# Nanobody substitutions at the surface of a Microbulbifer tetratricopeptide repeat protein

The target was a tetratricopeptide repeat protein from Microbulbifer.

Target sequence: MRLSFAEFDQDPEKGWRPFYEKRCFGAAQELLSMYIERNPGVAKKNFMLNFHAGQMCAFTGDYEAAETYFRKSYSGRVSSWSNWDAFVDANIAFINSDISDLERAKSKIEQQVTITEGAYPNFPSHLYGKKINLDVVKAFMACIGKSYSIAYHDCRI

Starting nanobody, numbered sequentially along its chain: QVQLQESGGGLVQAGGSLRLSCAASGTIFSEEVAGWYRQAPGKEREFVATINPVDITKYADSVKGRFTISRDNAKNTVYLQMNSLKPEDTAVYYCAVYKPPLDVFTETKYYWGQGTQVTVSS

Predicted complex (target, then binder):
Amino acid sequence: MRLSFAEFDQDPEKGWRPFYEKRCFGAAQELLSMYIERNPGVAKKNFMLNFHAGQMCAFTGDYEAAETYFRKSYSGRVSSWSNWDAFVDANIAFINSDISDLERAKSKIEQQVTITEGAYPNFPSHLYGKKINLDVVKAFMACIGKSYSIAYHDCRI
Amino acid sequence: QVQLQESGGGLVQAGGSLRLSCAASGTIFSEEVAGWYRQAPGKEREFVATINPVDITKYADSVKGRFTISRDNAKNTVYLQMNSLKPEDTAVYYCAVYKPPLDVFTETKYYWGQGTQVTVSS
């Protein structure tokens, strides 16, 4: 059955996310790769597909493939609450153990506004008091040189 | 099924010490973020301390320097050493565990213990 972008990438019970939750990173990566190949227009419109494919490659330790996917995940956009491209930069810097690039990316993420109740757009309450993705980038700094899986899963707080 | 059991609460005079313990089953503390939260009467539950699988810790400003979180992976247990206790520390203390979510699209799922009462008298 062919899934929509929302079903494949966003639904916690469909697509690739159930495999991620079971730590089946290789299976999740294969599923993402196949979906992107069969739906190139969807992948072009939704940079998150390439980012998630990059992450699954990074969790398996294939940093060469991970970087290729991450570089296809740039949005070219910045808002006051989200500098997505800086977060992509942080992921690439981490898998290359590039402290200077990681510090530059972290500085840009720190410039994002803190999410508060009533902020526009209307954010879910679990984000209140946070800067989007800053916890991940702090974990990357704390655990640079360790595996992507250790940094992403064990070094966050 | 994740189950968390707190112990070590009680009544103590100001300036005293207590050590809370949280034993887990159905999860492994060495793979999760574990922490302590507290709720005083009439207040929202608030963050106290957390520890992650690589032993990085975080503390609320109100307890920094007085409380210490630690973990014993062999016993699958997390501790909160509380020193220099104040009446303001009076609350029900909850143990919690969670895995940080993959991305902002996923809400963090917390697993909570039943709580242990800490009462600090003047």
């Amino acid at each position: 059955m062919r899934l929509s972008f929302a079903e494949f990438d966003q639904d916690p019970e469909k697509g690739w996310r159930p495999f991620y939750e079971k730590r089946c990173f290789g299976a999740a990566q294969e599923l993402l790769s196949m979906y992107i190949e069969r739906n190139p227009g969807v992948a072009k419109k939704n940079f998150m597909l390439n980012f998630h494919a990059g992450q699954m490659c990074a969790f398996t330790g294939d940093y060469e493939a991970a970087e290729t996917y991450f570089r296809k995940s740039y949005s070219g956009r910045v808002s006051s609450w989200s500098n997505w491209d800086a977060f992509v930069d942080a992921n690439i810097a981490f898998i290359n153990s590039d402290i200077s690039d990681l510090e530059r990316a972290k500085s840009k993420i720190e410039q994002q506004v803190t999410i508060t109740e009533g902020a526009y757009p209307n954010f879910p309450s679990h984000l209140y008091g946070k800067k989007i993705n800053l916890d991940v980038v702090k974990a990357f700094m704390a655990c640079i040189g360790k595996s992507y899986s250790i940094a992403y899963h064990d070094c966050r707080i | 099924q994740v189950q968390l059991q707190e112990s070590g609460g009680g009544l103590v005079q100001a300036g005293g010490s207590l050590r809370l313990s949280c034993a887990a089953s159905g999860t492994i503390f060495s793979e999760e973020v574990a922490g302590w939260y507290r709720q005083a009467p009439g207040k929202e539950r608030e963050f106290v301390a957390t520890i992650n699988p690589v032993d990085i810790t975080k503390y609320a400003d109100s307890v920094k320097g007085r409380f210490t979180i630690s973990r014993d992976n062999a016993k699958n247990t997390v501790y909160l050493q509380m020193n220099s206790l104040k009446p303001e520390d009076t609350a029900v203390y909850y143990c919690a565990v969670y895995k940080p979510p993959l991305d902002v699209f996923t809400e963090t799922k917390y697993y909570w213990g039943q709580g242990t009462q800490v009462t600090v008298s003047s």

All structures and binding outcomes were predicted computationally, and none was measured.

## The CDR3 prolines and Leu102

Round 1 introduced P100K and P101W, and the binder's predicted hold on the target became much looser. Binder Pro100 had rested against target Arg156. Lys100 kept that contact and reached target Ile157, but put its positive charge near target Lys130. Trp101 retained the backbone hydrogen bond to target Arg156 and added contact with Glu21. Charge repulsion or lost proline rigidity may have outweighed these gains.

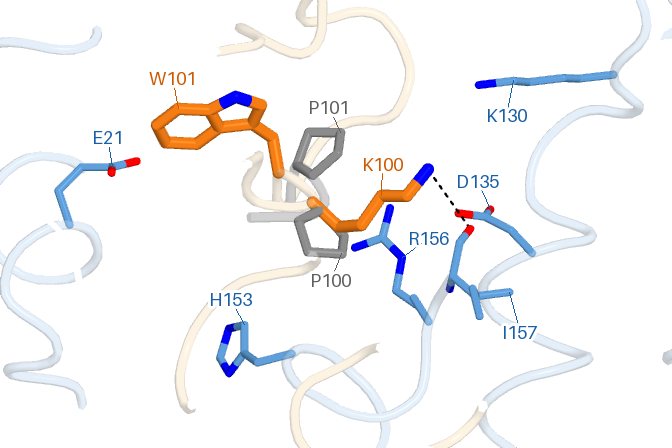
P100K and P101W near target Glu21, Lys130, Arg156 and Ile157, with old side chains gray, new ones orange and target residues blue. Throughout, dashed lines are the polar contacts of just the one model drawn; the text follows the consensus of the predictions, so the two can differ.

In round 2, the L102P variant, also built from the starting sequence, was modelled as a far weaker binder. Leu102 had nestled among target Trp16, Tyr20, Phe59 and Tyr152. Proline kept the backbone hydrogen bond to Tyr152, but its ring reached only Tyr20, probably leaving this aromatic pocket underfilled.

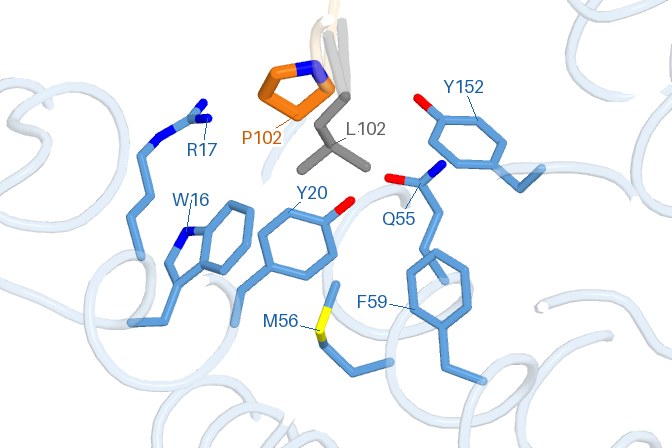
L102P among target Trp16, Tyr20, Phe59 and Tyr152.

## CDR1 and the target's C-terminal end

Once E31R was made in round 3, the computed interaction was strengthened, and this variant became the working design. In CDR1, Glu31 had only grazed target Asp154, whereas Arg31 lay near target Arg23. One like-charge pairing replaced another, so the contacts did not explain the gain.

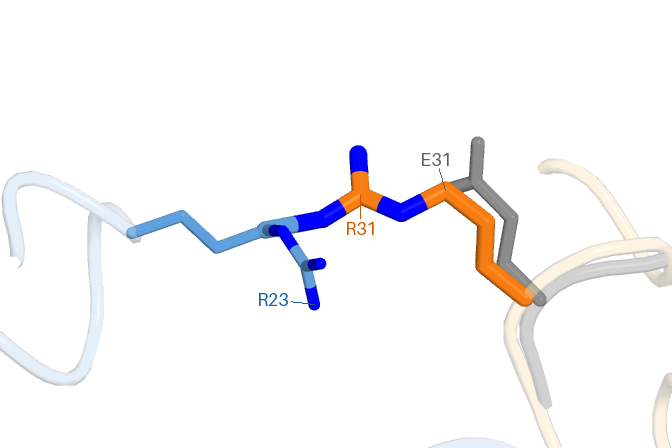
E31R beside target Arg23.

In round 4, N52D, T57M, P100D and P101K were together predicted to weaken binding severely. In CDR2, Asn52 had hydrogen-bonded to the backbone of target Asp154, Cys155 and Arg156, and Thr57 had brushed Ile157. Both CDR3 prolines had contacted target Arg156. The variant could not be placed reliably on the target, so its contacts were unknown, although disruption of this network was a plausible cause.

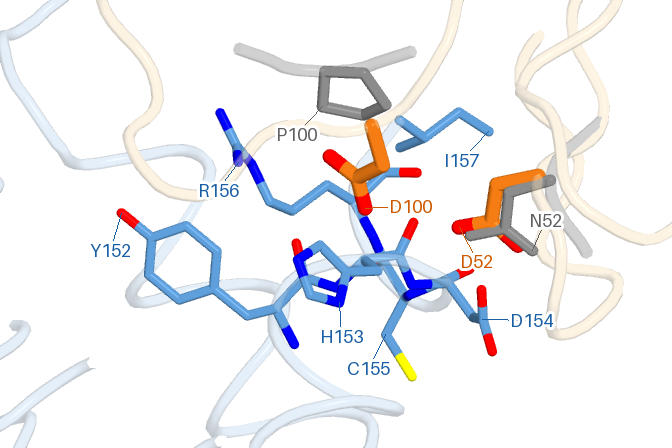
N52D and P100D, with the variant laid onto the earlier design's pose, beside target residues Tyr152 to Ile157.

## CDR3 around target His126 and the interface margins

Round 5 combined D103E, V104P, T106I and E107P, and the predicted hold became tighter. Glu103 preserved the aspartate's salt bridge to target Arg17 and hydrogen bond to His52. Pro104 kept the backbone hydrogen bond to target His126 but lay against Ile132 and Asn133 instead of Leu127. Ile106 gave up the threonine's hydrogen bond to target Arg17, and position 107 stayed against His126.

The binder's unchanged Phe105 also gained contact with target Phe123 and Leu127. A stiffer loop with more nonpolar contact may have helped, though no single substitution could be credited. All four were carried forward.

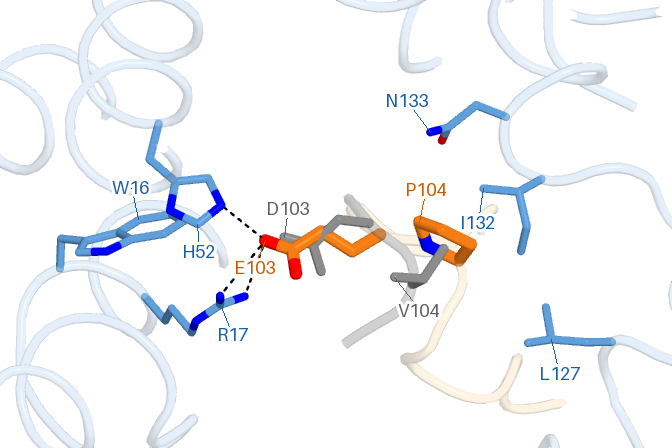
V104P and D103E near target Arg17, His52, Leu127, Ile132 and Asn133.

The K99R variant of round 6 was predicted to bind about as well as the working design. Neither side chain made lasting contact with the target, and Lys99 was retained.

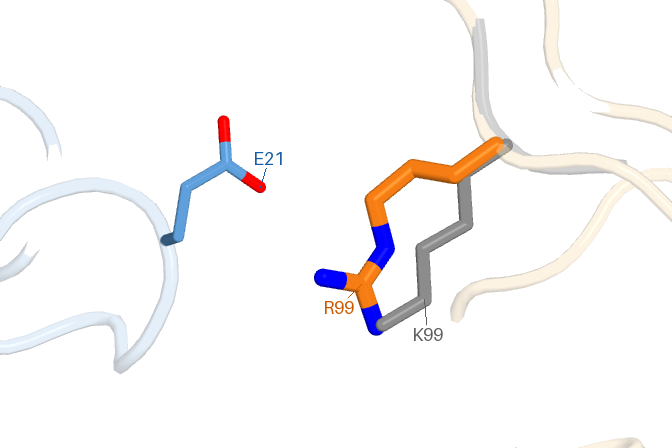
K99R with target Glu21.

With F105W in round 7, the modelled interaction was preserved. Like the phenylalanine, Trp105 lay against target Trp81, Phe123 and Pro124, although it lost Leu127. This nonpolar patch appeared to accept either aromatic side chain, and Phe105 stayed.

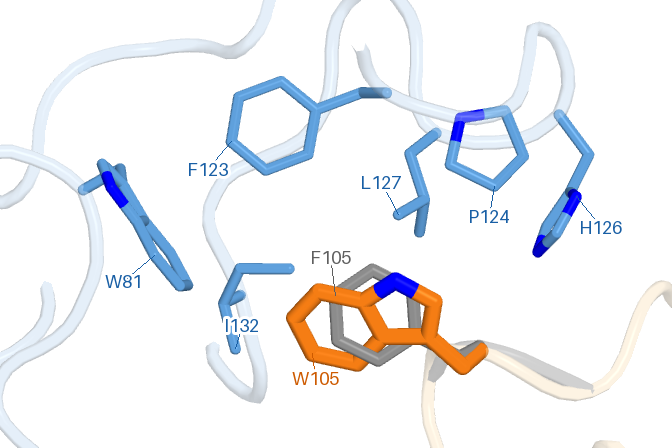
F105W near target Trp81, Phe123, Pro124 and Leu127.

In round 8, the reversions R31E and P104V were predicted to weaken binding. Glu31 again skimmed target Asp154, and Val104 returned to target Leu127 at the expense of Ile132 and Asn133. The loss agreed with round 3, but the share due to position 104 could not be separated. Neither reversion was kept.

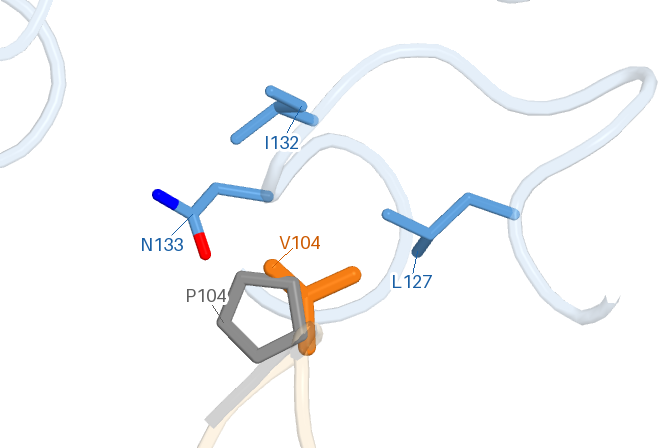
P104V beside target Leu127, Ile132 and Asn133.

Round 9 introduced T50S and Y98S, leaving the predicted hold neither tighter nor looser. In CDR2, Ser50 still touched target Ile157, and Asn52 gained contact with it too. Ser98 lost only the tyrosine's marginal contact with the same residue. The larger side chains seemed dispensable, but the working design remained as it was.

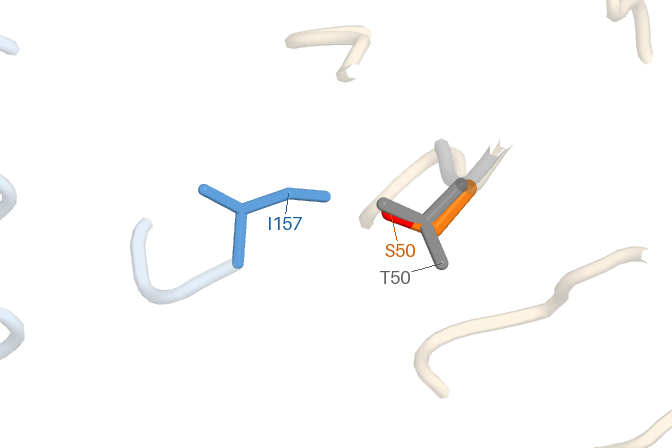
T50S beside target Ile157.

The round 10 variant, carrying I28N, R31E, K99R and F105W, was computed to be a comparable binder and was not adopted. Position 28 had no stable target contact in either form. Glu31 removed a positive charge near target Arg23 while Arg99 introduced one, and Trp105 kept the phenylalanine's partners. Losing Arg31 thus carried no evident net cost in this combination, which the contacts left unexplained.

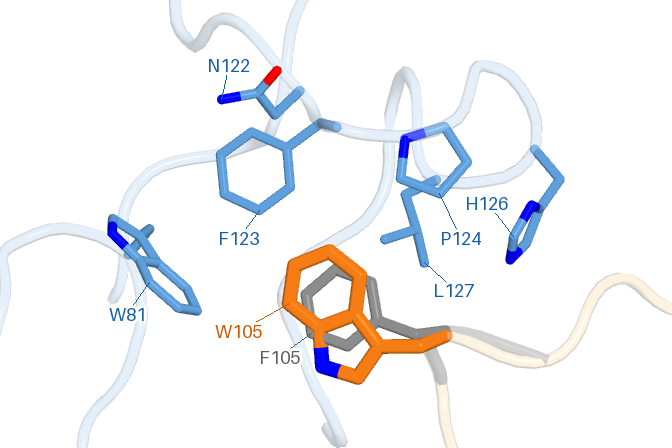
F105W among target Trp81, Phe123, Pro124 and Leu127.

## The aromatic pocket and neighboring surfaces

Once Y98E and L102M were made in round 11, the predicted interaction was badly undermined. Glu98 lost the faint contact with target Ile157. Met102 no longer reached target Phe59, but kept Trp16, Tyr20 and Tyr152, along with the backbone hydrogen bond. Because serine had been tolerated at position 98, the new charge there or the flexibility of methionine seemed likelier causes than removal of the tyrosine.

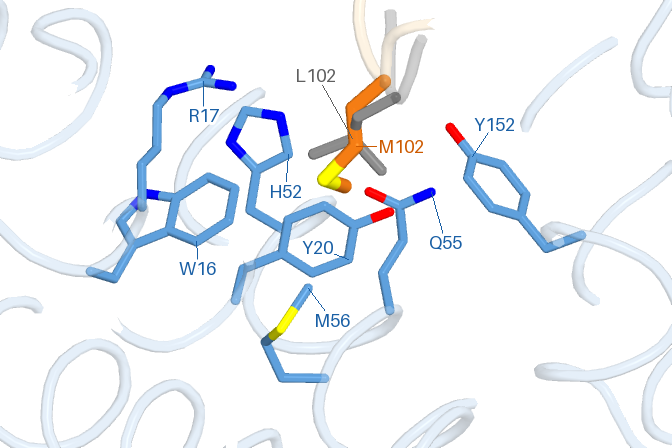
L102M among target Trp16, Tyr20 and Tyr152.

In round 12, P107R was predicted to leave binding essentially unchanged. Arginine leaned on target His126 as proline had and found no new partner, so Pro107 remained.

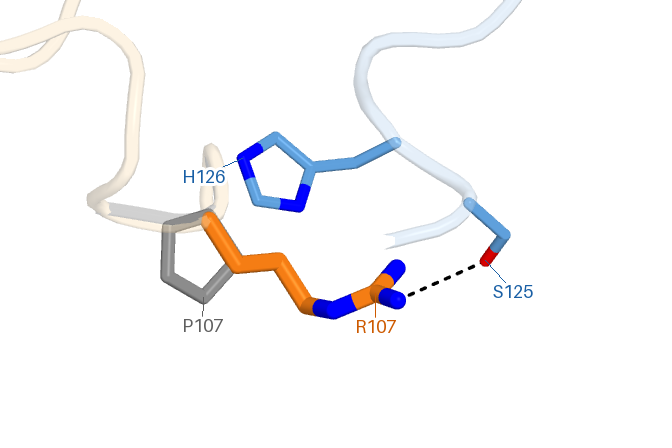
P107R beside target Ser125 and His126.

Round 13 tested L102I, and the modelled hold stayed about the same. Ile102 retained target Trp16, Tyr20 and the backbone hydrogen bond to Tyr152, while losing side-chain contact with Phe59 and Tyr152. This suggested that losing Phe59 alone did not account for rounds 2 and 11. The working design kept leucine.

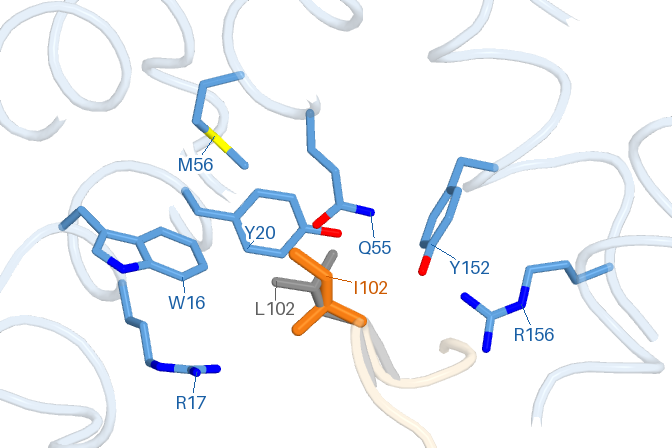
L102I among target Trp16, Tyr20 and Tyr152.

Built from the working design in round 14, the variant with D55G and P104Y was the stronger predicted binder, and both substitutions were carried forward. Tyr104 kept the backbone hydrogen bond to target His126 and spanned Leu127 and Ile132, giving up Asn133. Binder Phe105 meanwhile lost contact with target Phe123 and Leu127.

The tyrosine ring may have covered this hydrophobic surface better than proline. CDR2 position 55 had no persistent target contact before or after, but an indirect benefit from glycine could not be excluded.

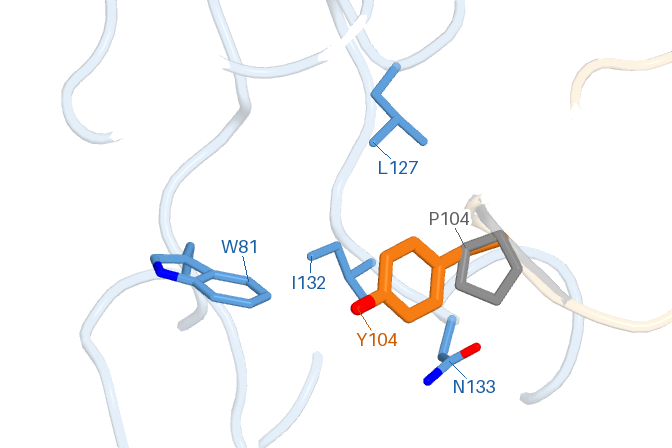
P104Y near target Trp81, Leu127, Ile132 and Asn133.

## CDR1 position 31 and the CDR3 contact segment

After R31K in round 15, the computed interaction remained at the level of the working design. Arg31 had by then been resting against target Arg23. Lys31 stayed near that charge and formed a salt bridge with target Asp154, but this brought no net advantage, and arginine was retained.

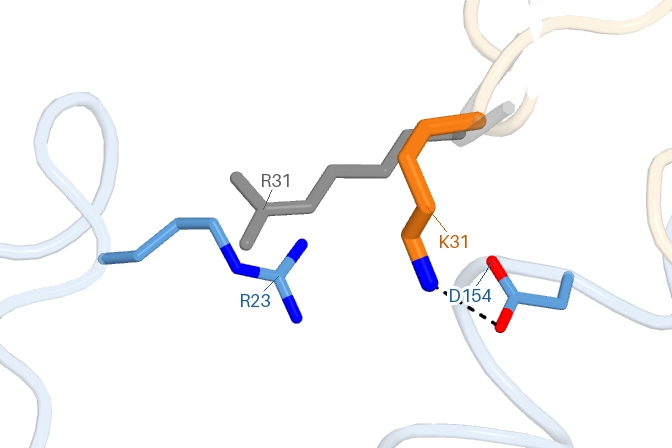
R31K with target Arg23 and Asp154.

In round 16, P107E was predicted to have little effect on binding and was not kept. Glutamate contacted target His126 just as proline and arginine had. This tolerance suggested that the gain in round 5 came mainly from the other substitutions.

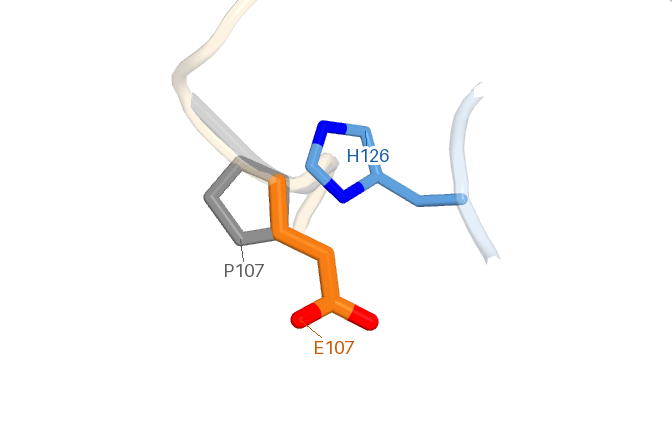
P107E beside target His126.

Round 17 paired L102P with Y104I, and the predicted hold became far looser. Pro102 again kept only target Tyr20 and the backbone hydrogen bond to Tyr152. Ile104 held on to target His126 and Ile132 but lost Leu127, while binder Phe105 regained Phe123 and Leu127. Given round 2, Pro102 was probably the main liability.

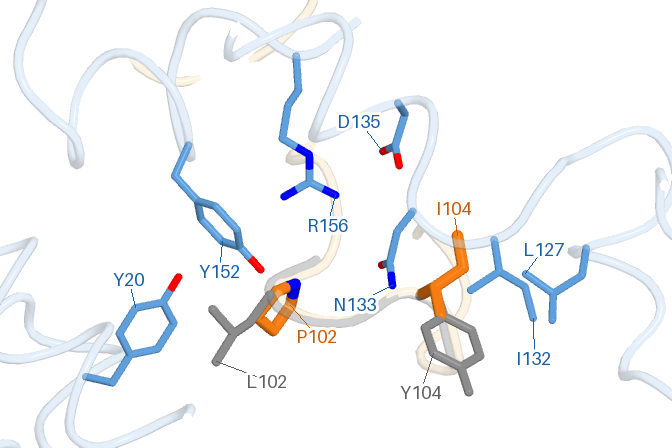
L102P and Y104I near target Tyr20, Leu127, Ile132 and Tyr152.

## The whole interface

The best design came from round 14 and differed from the start by E31R, D55G, D103E, V104Y, T106I and E107P. It was predicted to bind far better than the starting nanobody, with a confidently modelled interface.

Final sequence: QVQLQESGGGLVQAGGSLRLSCAASGTIFSREVAGWYRQAPGKEREFVATINPVGITKYADSVKGRFTISRDNAKNTVYLQMNSLKPEDTAVYYCAVYKPPLEYFIPTKYYWGQGTQVTVSS

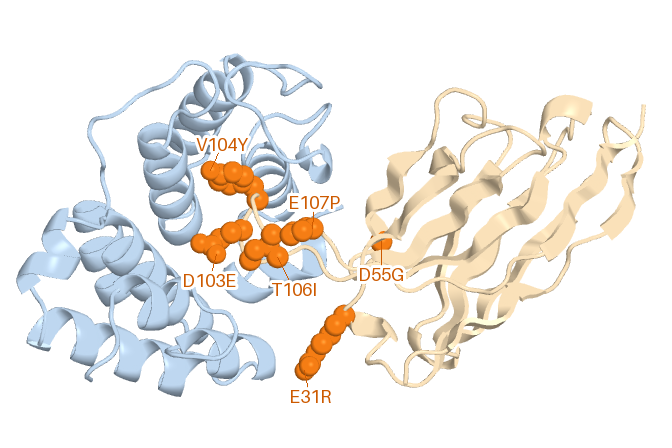
The final complex, with the target pale blue, the binder pale orange and side chains that differ from the start as orange spheres.

The predictions favored a binder anchored through CDR3. Position 102 suited a branched aliphatic residue, leucine or isoleucine, against target Trp16 and Tyr20. An acidic residue at 103 paired with target Arg17 and His52, and tyrosine at 104, introduced alongside Gly55, covered target Leu127 and Ile132. Binder Asn52, Pro100 and Pro101 held the target's C-terminal end, supported by Thr50, Pro53, Val54 and Lys58. Arginine or lysine was generally favored at binder position 31, while 105 accepted either aromatic residue tried and 107 tolerated proline or either charge.

The predictions argued against proline at 102, against combinations that replaced the Pro100 and Pro101 pair, with or without Asn52, and against Glu98 together with Met102.